User: A 70-residue minibinder is designed against a protein kinase domain-containing protein from Acetobacteraceae. How does it sit?
Target: MMRIMTASVFKRFPKRCDFESALTAKGYTHNPAGGSGGSIFMHANRDLVWKIADDPATAEFADLLASGWTDPAAPRVFLASPKGMPYSVLAMEKLNPLTFGCNWYTWYMQDYVAMKGSPHTDPYGASAVLNFLRGEAHKRHVNLDVQPQNVMIRRGSPSQIVLFDPFY
Starting design: MELKLISKSFAEDVEKRIEKFGDPQNVLLRIKNSDEYIKDVVKEKFGEGYPESDFSAIKELIDELMDFIN

Structure prediction before any mutation:
């Protein structure tokens, strides 16, 4: 079933720019959210967000999400393109920007990384999911990138970080 | 190689309906208008405490897919 819908989307929109133009025509605004190789499309009056990208790392993360991986820190993805498509398409929850980015990254570098994934504290509840994603990144030949611009906050759960773009 | 909707069982059910009735547009429209069905699908994937925004986002997704298919 989703194979049929995926084929129709890529048949009608064979190039990344064609799909992005279709989103703009429907009132979505391109948001060049920093740090990723992709484009985020948001609509002020909708709860649905689109991420469009053509880099291999985004394709690997979409594949991981499509495999059924779930975690509180995983983005809620409603649709994900498979690998092998001309570009990656993700339809996902709308998220809020990380407001404690400096504190997050200080902990990540000075405790999590410094202690090789066995940090002294785990104030964001992220140690286990980071260890899992490191393993996945290794297997997929990509790198882990959790700089503040790649980490968001779930709406309605302001203490819940979401790793919405963790591969590069 | 298939896109993953909220759940595998949901994706399979939509495909079965399309096979049975032969009209993807009408199947998607009926699903979009079935609030109880969408609520059950979201509960299956994300649990009982899903936010209203997840429900809204899925309806919006169905709308966009109906438009993009044609």
């Amino acid at each position: 079933m989703m194979r049929i819908m995926t084929a129709s989307v890529f048949k009608r929109f064979p190039k990344r720019c064609d799909f992005e133009s279709a989103l703009t025509a429907k009132g979505y605004t391109h948001n060049p959210a920093g740090g990723s190789g992709g484009s985020i499309f948001m609509h002020a009056n909708r709860d649905l967000v689109w991420k469009i990208a053509d880099d291999p790392a985004t394709a690997e993360f979409a594949d991981l999400l499509a495999s059924g991986w779930t975690d509180p820190a995983a983005p809620r993805v409603f649709l994900a393109s498979p690998k092998g498509m001309p570009y990656s398409v993700l339809a996902m929850e709308k998220l809020n920007p990380l407001t404690f980015g400096c504190n997050w990254y200080t902990w990540y570098m000075q405790d999590y990384v410094a202690m090789k994934g066995s940090p002294h504290t785990d104030p964001y509840g992220a140690s286990a999911v980071l260890n899992f994603l490191r393993g996945e990144a290794h297997k997929r030949h990509v790198n882990l990138d959790v700089q503040p611009q790649n980490v968001m906050i779930r709406r309605g759960s302001p203490s819940q970080i979401v790793l919405f773009d963790p591969f590069y | 190689m298939e896109l993953k909707l909220i759940s595998k069982s949901f994706a399979e059910d939509v495909e079965k309906r399309i096979e049975k009735f032969g009209d993807p547009q009408n199947v998607l429209l009926r699903i979009k208008n079935s609030d109880e069905y969408i609520k059950d699908v979201v509960k299956e994937k994300f649990g009982e405490g899903y936010p209203e925004s997840d429900f809204s986002a899925i309806k919006e997704l169905i709308d966009e897919l109906m438009d993009f298919i044609n």

Model: All structures and binding outcomes here are computer predictions, not measurements. The binder's fourth helix lies across the target's strand residues L48, W50, F78 and L79, with salt bridges on either side. Its N-terminal loop runs alongside target residues 78–82.

User: Does E2S enhance binding?

Model: No, predicted binding is essentially unaltered. Glutamate rests against target R3, whereas serine only grazes target T70, so that contact seems dispensable.

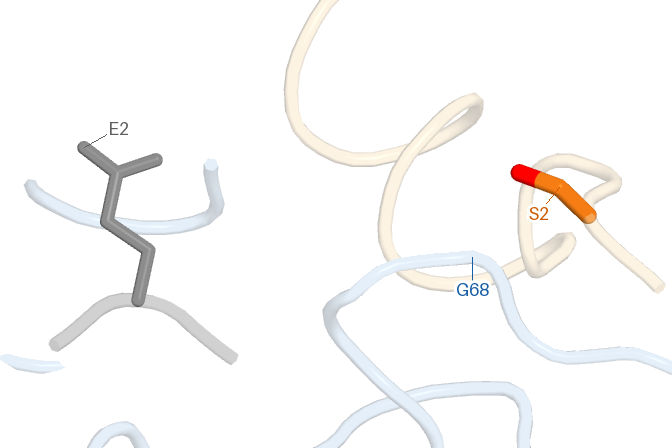
E2S near target G68, with the old binder overlaid on the new pose (old side chain gray, new orange, target blue). Dashes in these pictures mark polar contacts in a single prediction; the discussion ignores those that don't recur across predictions.

User: Is L61D with I69Y a stronger binder or a weaker one?

Model: Far weaker in the model, with no reliable pose. Leucine nestles among target L48, W50, F78 and L79, and isoleucine meets target M5 and S8. Burying a charge is probably costly, though the bulky tyrosine may contribute.

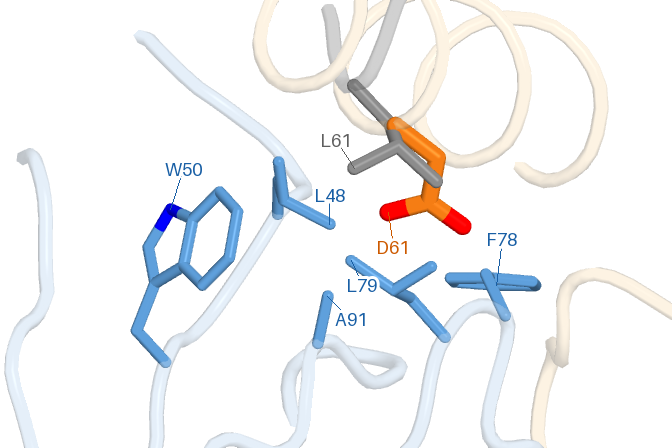
L61D overlaid on the earlier pose, with target L48, W50, F78, L79 and A91.

User: Does binding drop with I6V?

Model: No, it is predicted to hold steady. Valine keeps the contact with target F78 and adds a backbone hydrogen bond to it, so isoleucine's extra carbon appears unnecessary.

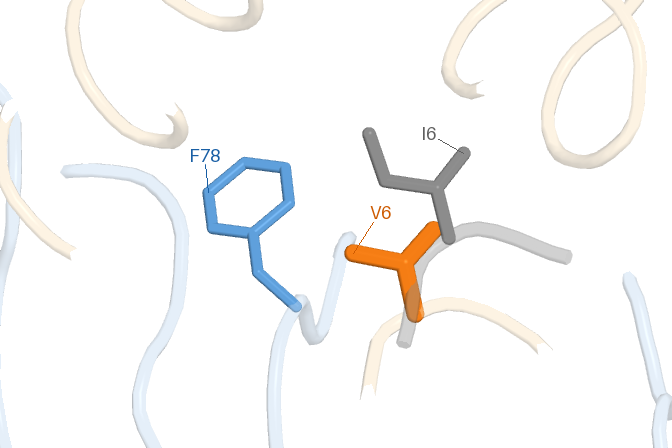
I6V beside target F78.

User: Does E60P improve binding?

Model: No, computed binding falls sharply, and the pose becomes uncertain. Glutamate hydrogen-bonds to the backbone of target D47 and L48. Proline cannot do this and probably distorts the fourth helix.

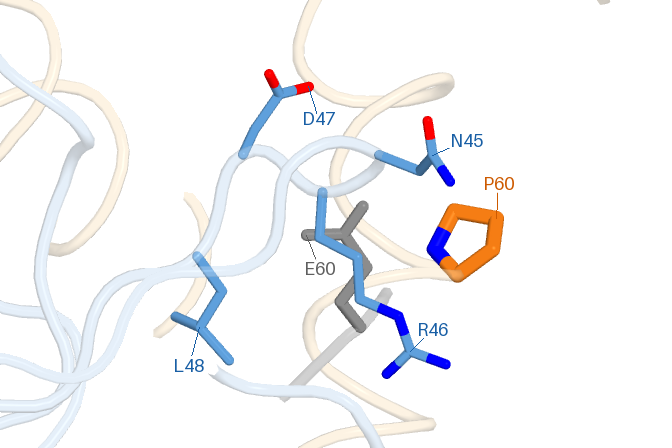
E60P overlaid on the earlier pose, with target N45, R46, D47 and L48.

User: Stronger or weaker with E2L and F68W?

Model: Neither; the predictions are equivalent. Leucine gives up target R3 and barely reaches target M2. Tryptophan keeps phenylalanine's pocket of target F13, F19, L23, K26 and W50 and adds A22, but binder positions 68 and 70 lose their backbone bonds to target R12. Gains and losses may cancel.

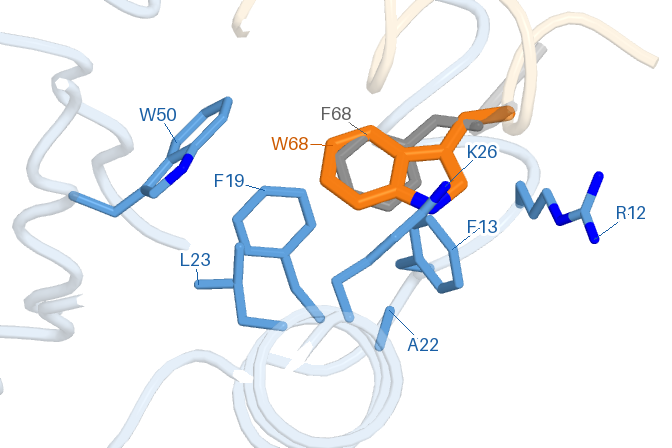
F68W among target R12, F13, F19, A22, L23, K26 and W50.

User: Do A57H and N70E lower binding?

Model: Yes, it is expected to drop, and no dependable pose emerges. Alanine fits against target D47, L48 and F78, while asparagine's backbone bonds to target R12. Histidine may crowd the site, but either mutation could be responsible.

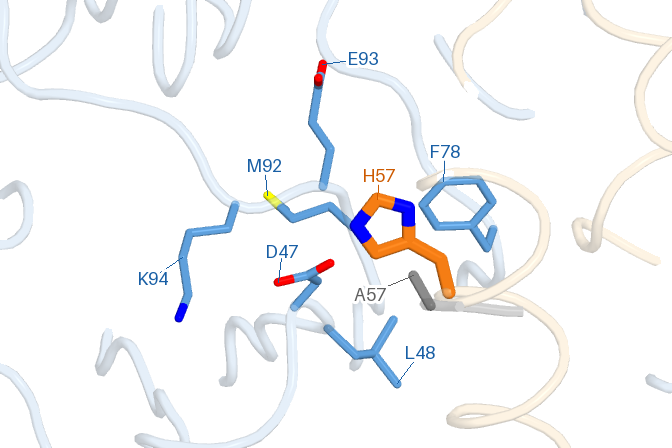
A57H with target D47, L48, F78, M92, E93 and K94.

User: Is binding enhanced by L3M with A57H?

Model: No, it is diminished in the model. Methionine trades target M2 and A80 for contacts including V9 and F10. Histidine bonds to target D47's backbone, but binder S53 and S56 stop packing against that residue, and binder L61 leaves target L48. Crowding again seems plausible, though unproven.

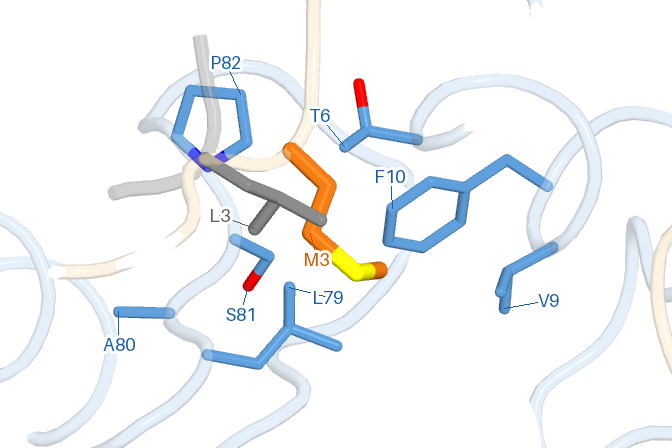
L3M with target T6, V9, F10, L79, A80, S81 and P82.

User: Which describes L65I, stronger or weaker?

Model: Stronger, by prediction, and it becomes the parent sequence. Leucine touches target M5, while isoleucine also reaches target L79. Binder L5 and L61 gain contacts with target L79 and A91, respectively, suggesting that the branched side chain fits this hydrophobic patch more snugly.

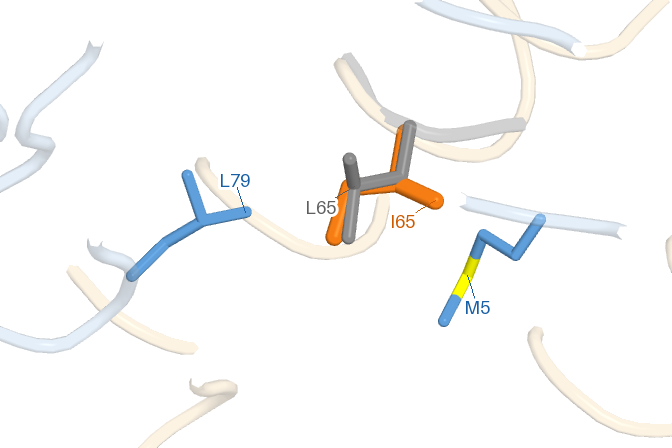
L65I against target M5 and L79.

User: Does binding fall with K45R?

Model: No, computed binding climbs, and the mutation joins the parent sequence. Lysine only brushes the target, whereas arginine hydrogen-bonds to target T70 and the backbone of target L65 and W69. Its multiple donors probably suit these exposed oxygens. Binder M1 also picks up target G84.

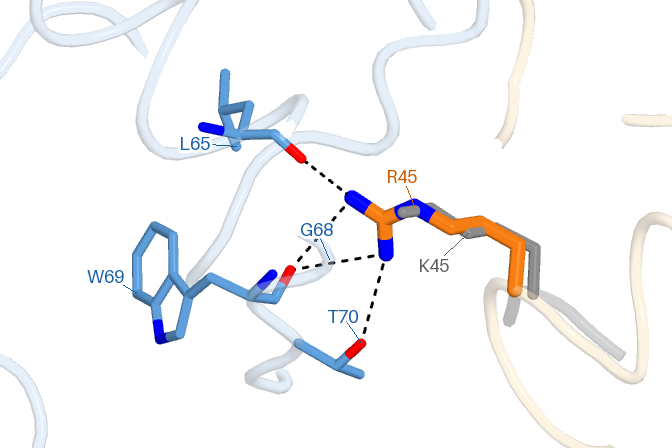
K45R with target L65, G68, W69 and T70.

User: Do E12K and E64D strengthen binding?

Model: No, the prediction barely moves. Binder position 12 has no lasting target contact either way. Aspartate keeps the salt bridges to target K26 and R46 and adds a hydrogen bond to target W50. Losses elsewhere, including binder R45's bond to target W69, may offset that.

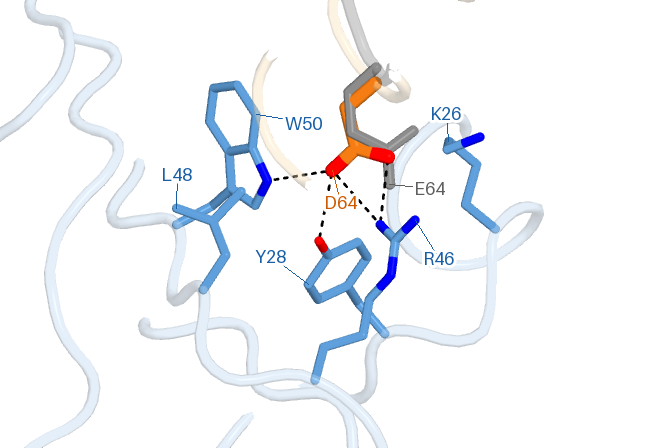
E64D with target K26, Y28, R46, L48 and W50.

User: Is L3P with L5I stronger or weaker?

Model: Weaker, as modelled. Both leucines touch target L79, and binder L3 also makes a backbone bond to target T6. Neither replacement holds a steady contact, and the pose shifts. Proline's rigidity may disrupt the loop, but the mutations cannot be separated.

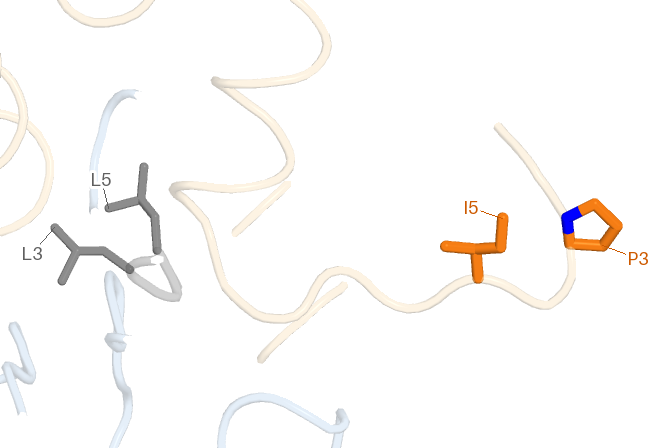
L3P and L5I, with the old binder overlaid on the new pose and no target residue close enough to draw.

User: Does F46Y reduce binding?

Model: Yes, predicted binding drops. Both rings lie against target R76 and F78, but binder R45 and L3 lose bonds to target L65 and T6, respectively. The added hydroxyl may nudge the binder out of place.

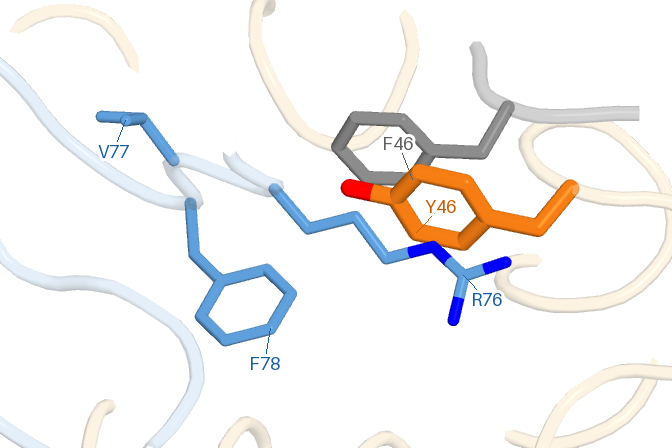
F46Y with target R76, V77 and F78.

User: Is binding enhanced by E15R?

Model: No, it is expected to weaken. Arginine still touches target M1 but loses glutamate's hydrogen bond to that backbone. An acid probably suits the target's positively charged N-terminus better.

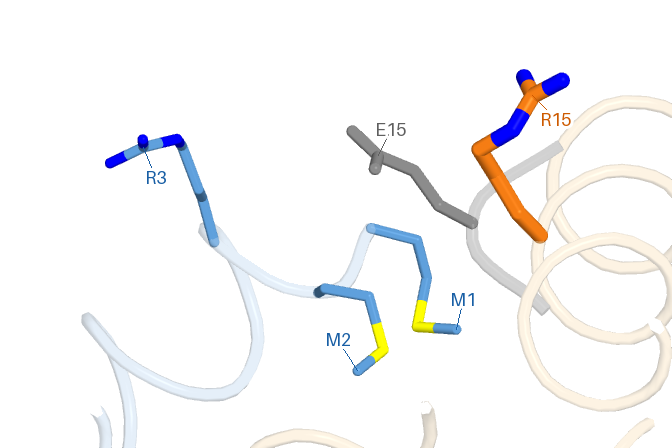
E15R near target M1, M2 and R3.

User: Do E2H and F68R make a stronger or weaker binder?

Model: A far weaker one in the prediction. Histidine adds contacts, including a hydrogen bond to target T6. Arginine touches target V9 and F13 but abandons R12, F19, K26 and W50. Losing the ring from this largely hydrophobic pocket is the likelier cause, though it is not isolated.

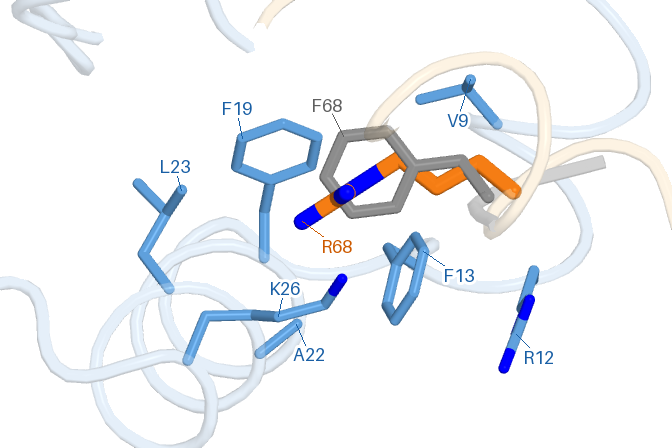
F68R with target V9, R12, F13, F19, A22, L23 and K26.

User: Does binding drop with E2S and I69V?

Model: Yes, computed binding declines. Serine leaves target M2 as the binder's N-terminal loop rearranges, and valine keeps target M5 but loses S8. E2S alone is neutral in the starting design, which tentatively implicates the smaller valine.

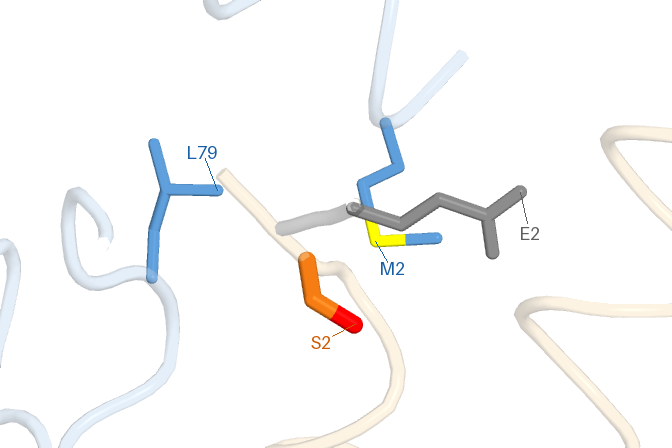
E2S near target M2 and L79, with the old binder overlaid on the new pose.

User: Do E48D and E64D enhance binding?

Model: Yes, predicted binding improves, and both enter the parent sequence. Binder position 48 has no steady target contact before or after. D64 again adds the bond to target W50, and this time binder R45 keeps its bond to target W69. Since E64D with E12K is neutral, neither mutation earns sole credit.

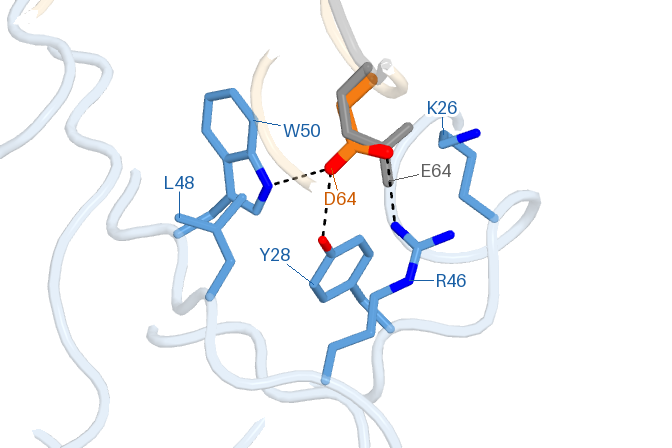
E64D among target K26, Y28, R46, L48 and W50.

User: On this parent sequence, is F46Y stronger or weaker?

Model: Far weaker, as modelled. Tyrosine keeps target R76 but now loses target F78, again suggesting a poor fit for the hydroxyl.

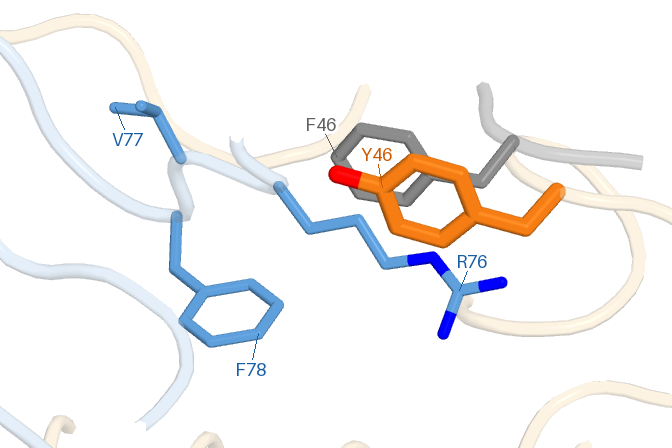
F46Y beside target R76, V77 and F78.

User: Which design is best overall?

Model: The one carrying K45R, E48D, E64D and L65I. It is predicted to bind far better than the start, with a confidently modelled interface.
Final design: MELKLISKSFAEDVEKRIEKFGDPQNVLLRIKNSDEYIKDVVKERFGDGYPESDFSAIKELIDDIMDFIN

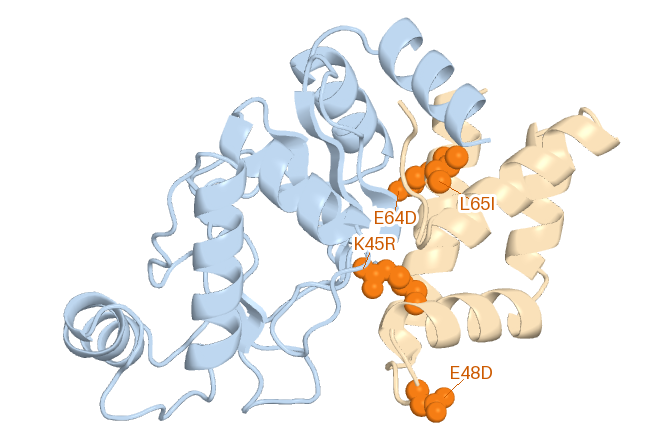
The final complex, with the target pale blue, the binder pale orange and the changed side chains as orange spheres.

User: What does this target want from a binder?

Model: The predictions favor a hydrophobic core: binder L61 on the target's strands, isoleucine at 65 against target L79, phenylalanine at 46 against target F78, and an aromatic ring at 68 near target F13 and F19. Around it, they favor binder R45 and E60 bonding to target backbone, E15 at the target's N-terminus, and an acid at 64 between target K26 and R46. Binder positions 2 and 6 tolerate the smaller residues tried singly.

They disfavor proline at 60, tyrosine at 46 and arginine at 15. On the less certain evidence of paired mutations, they also favor keeping L3, L5 and I69, and avoiding bulk at 57 and charge at 61 or 68.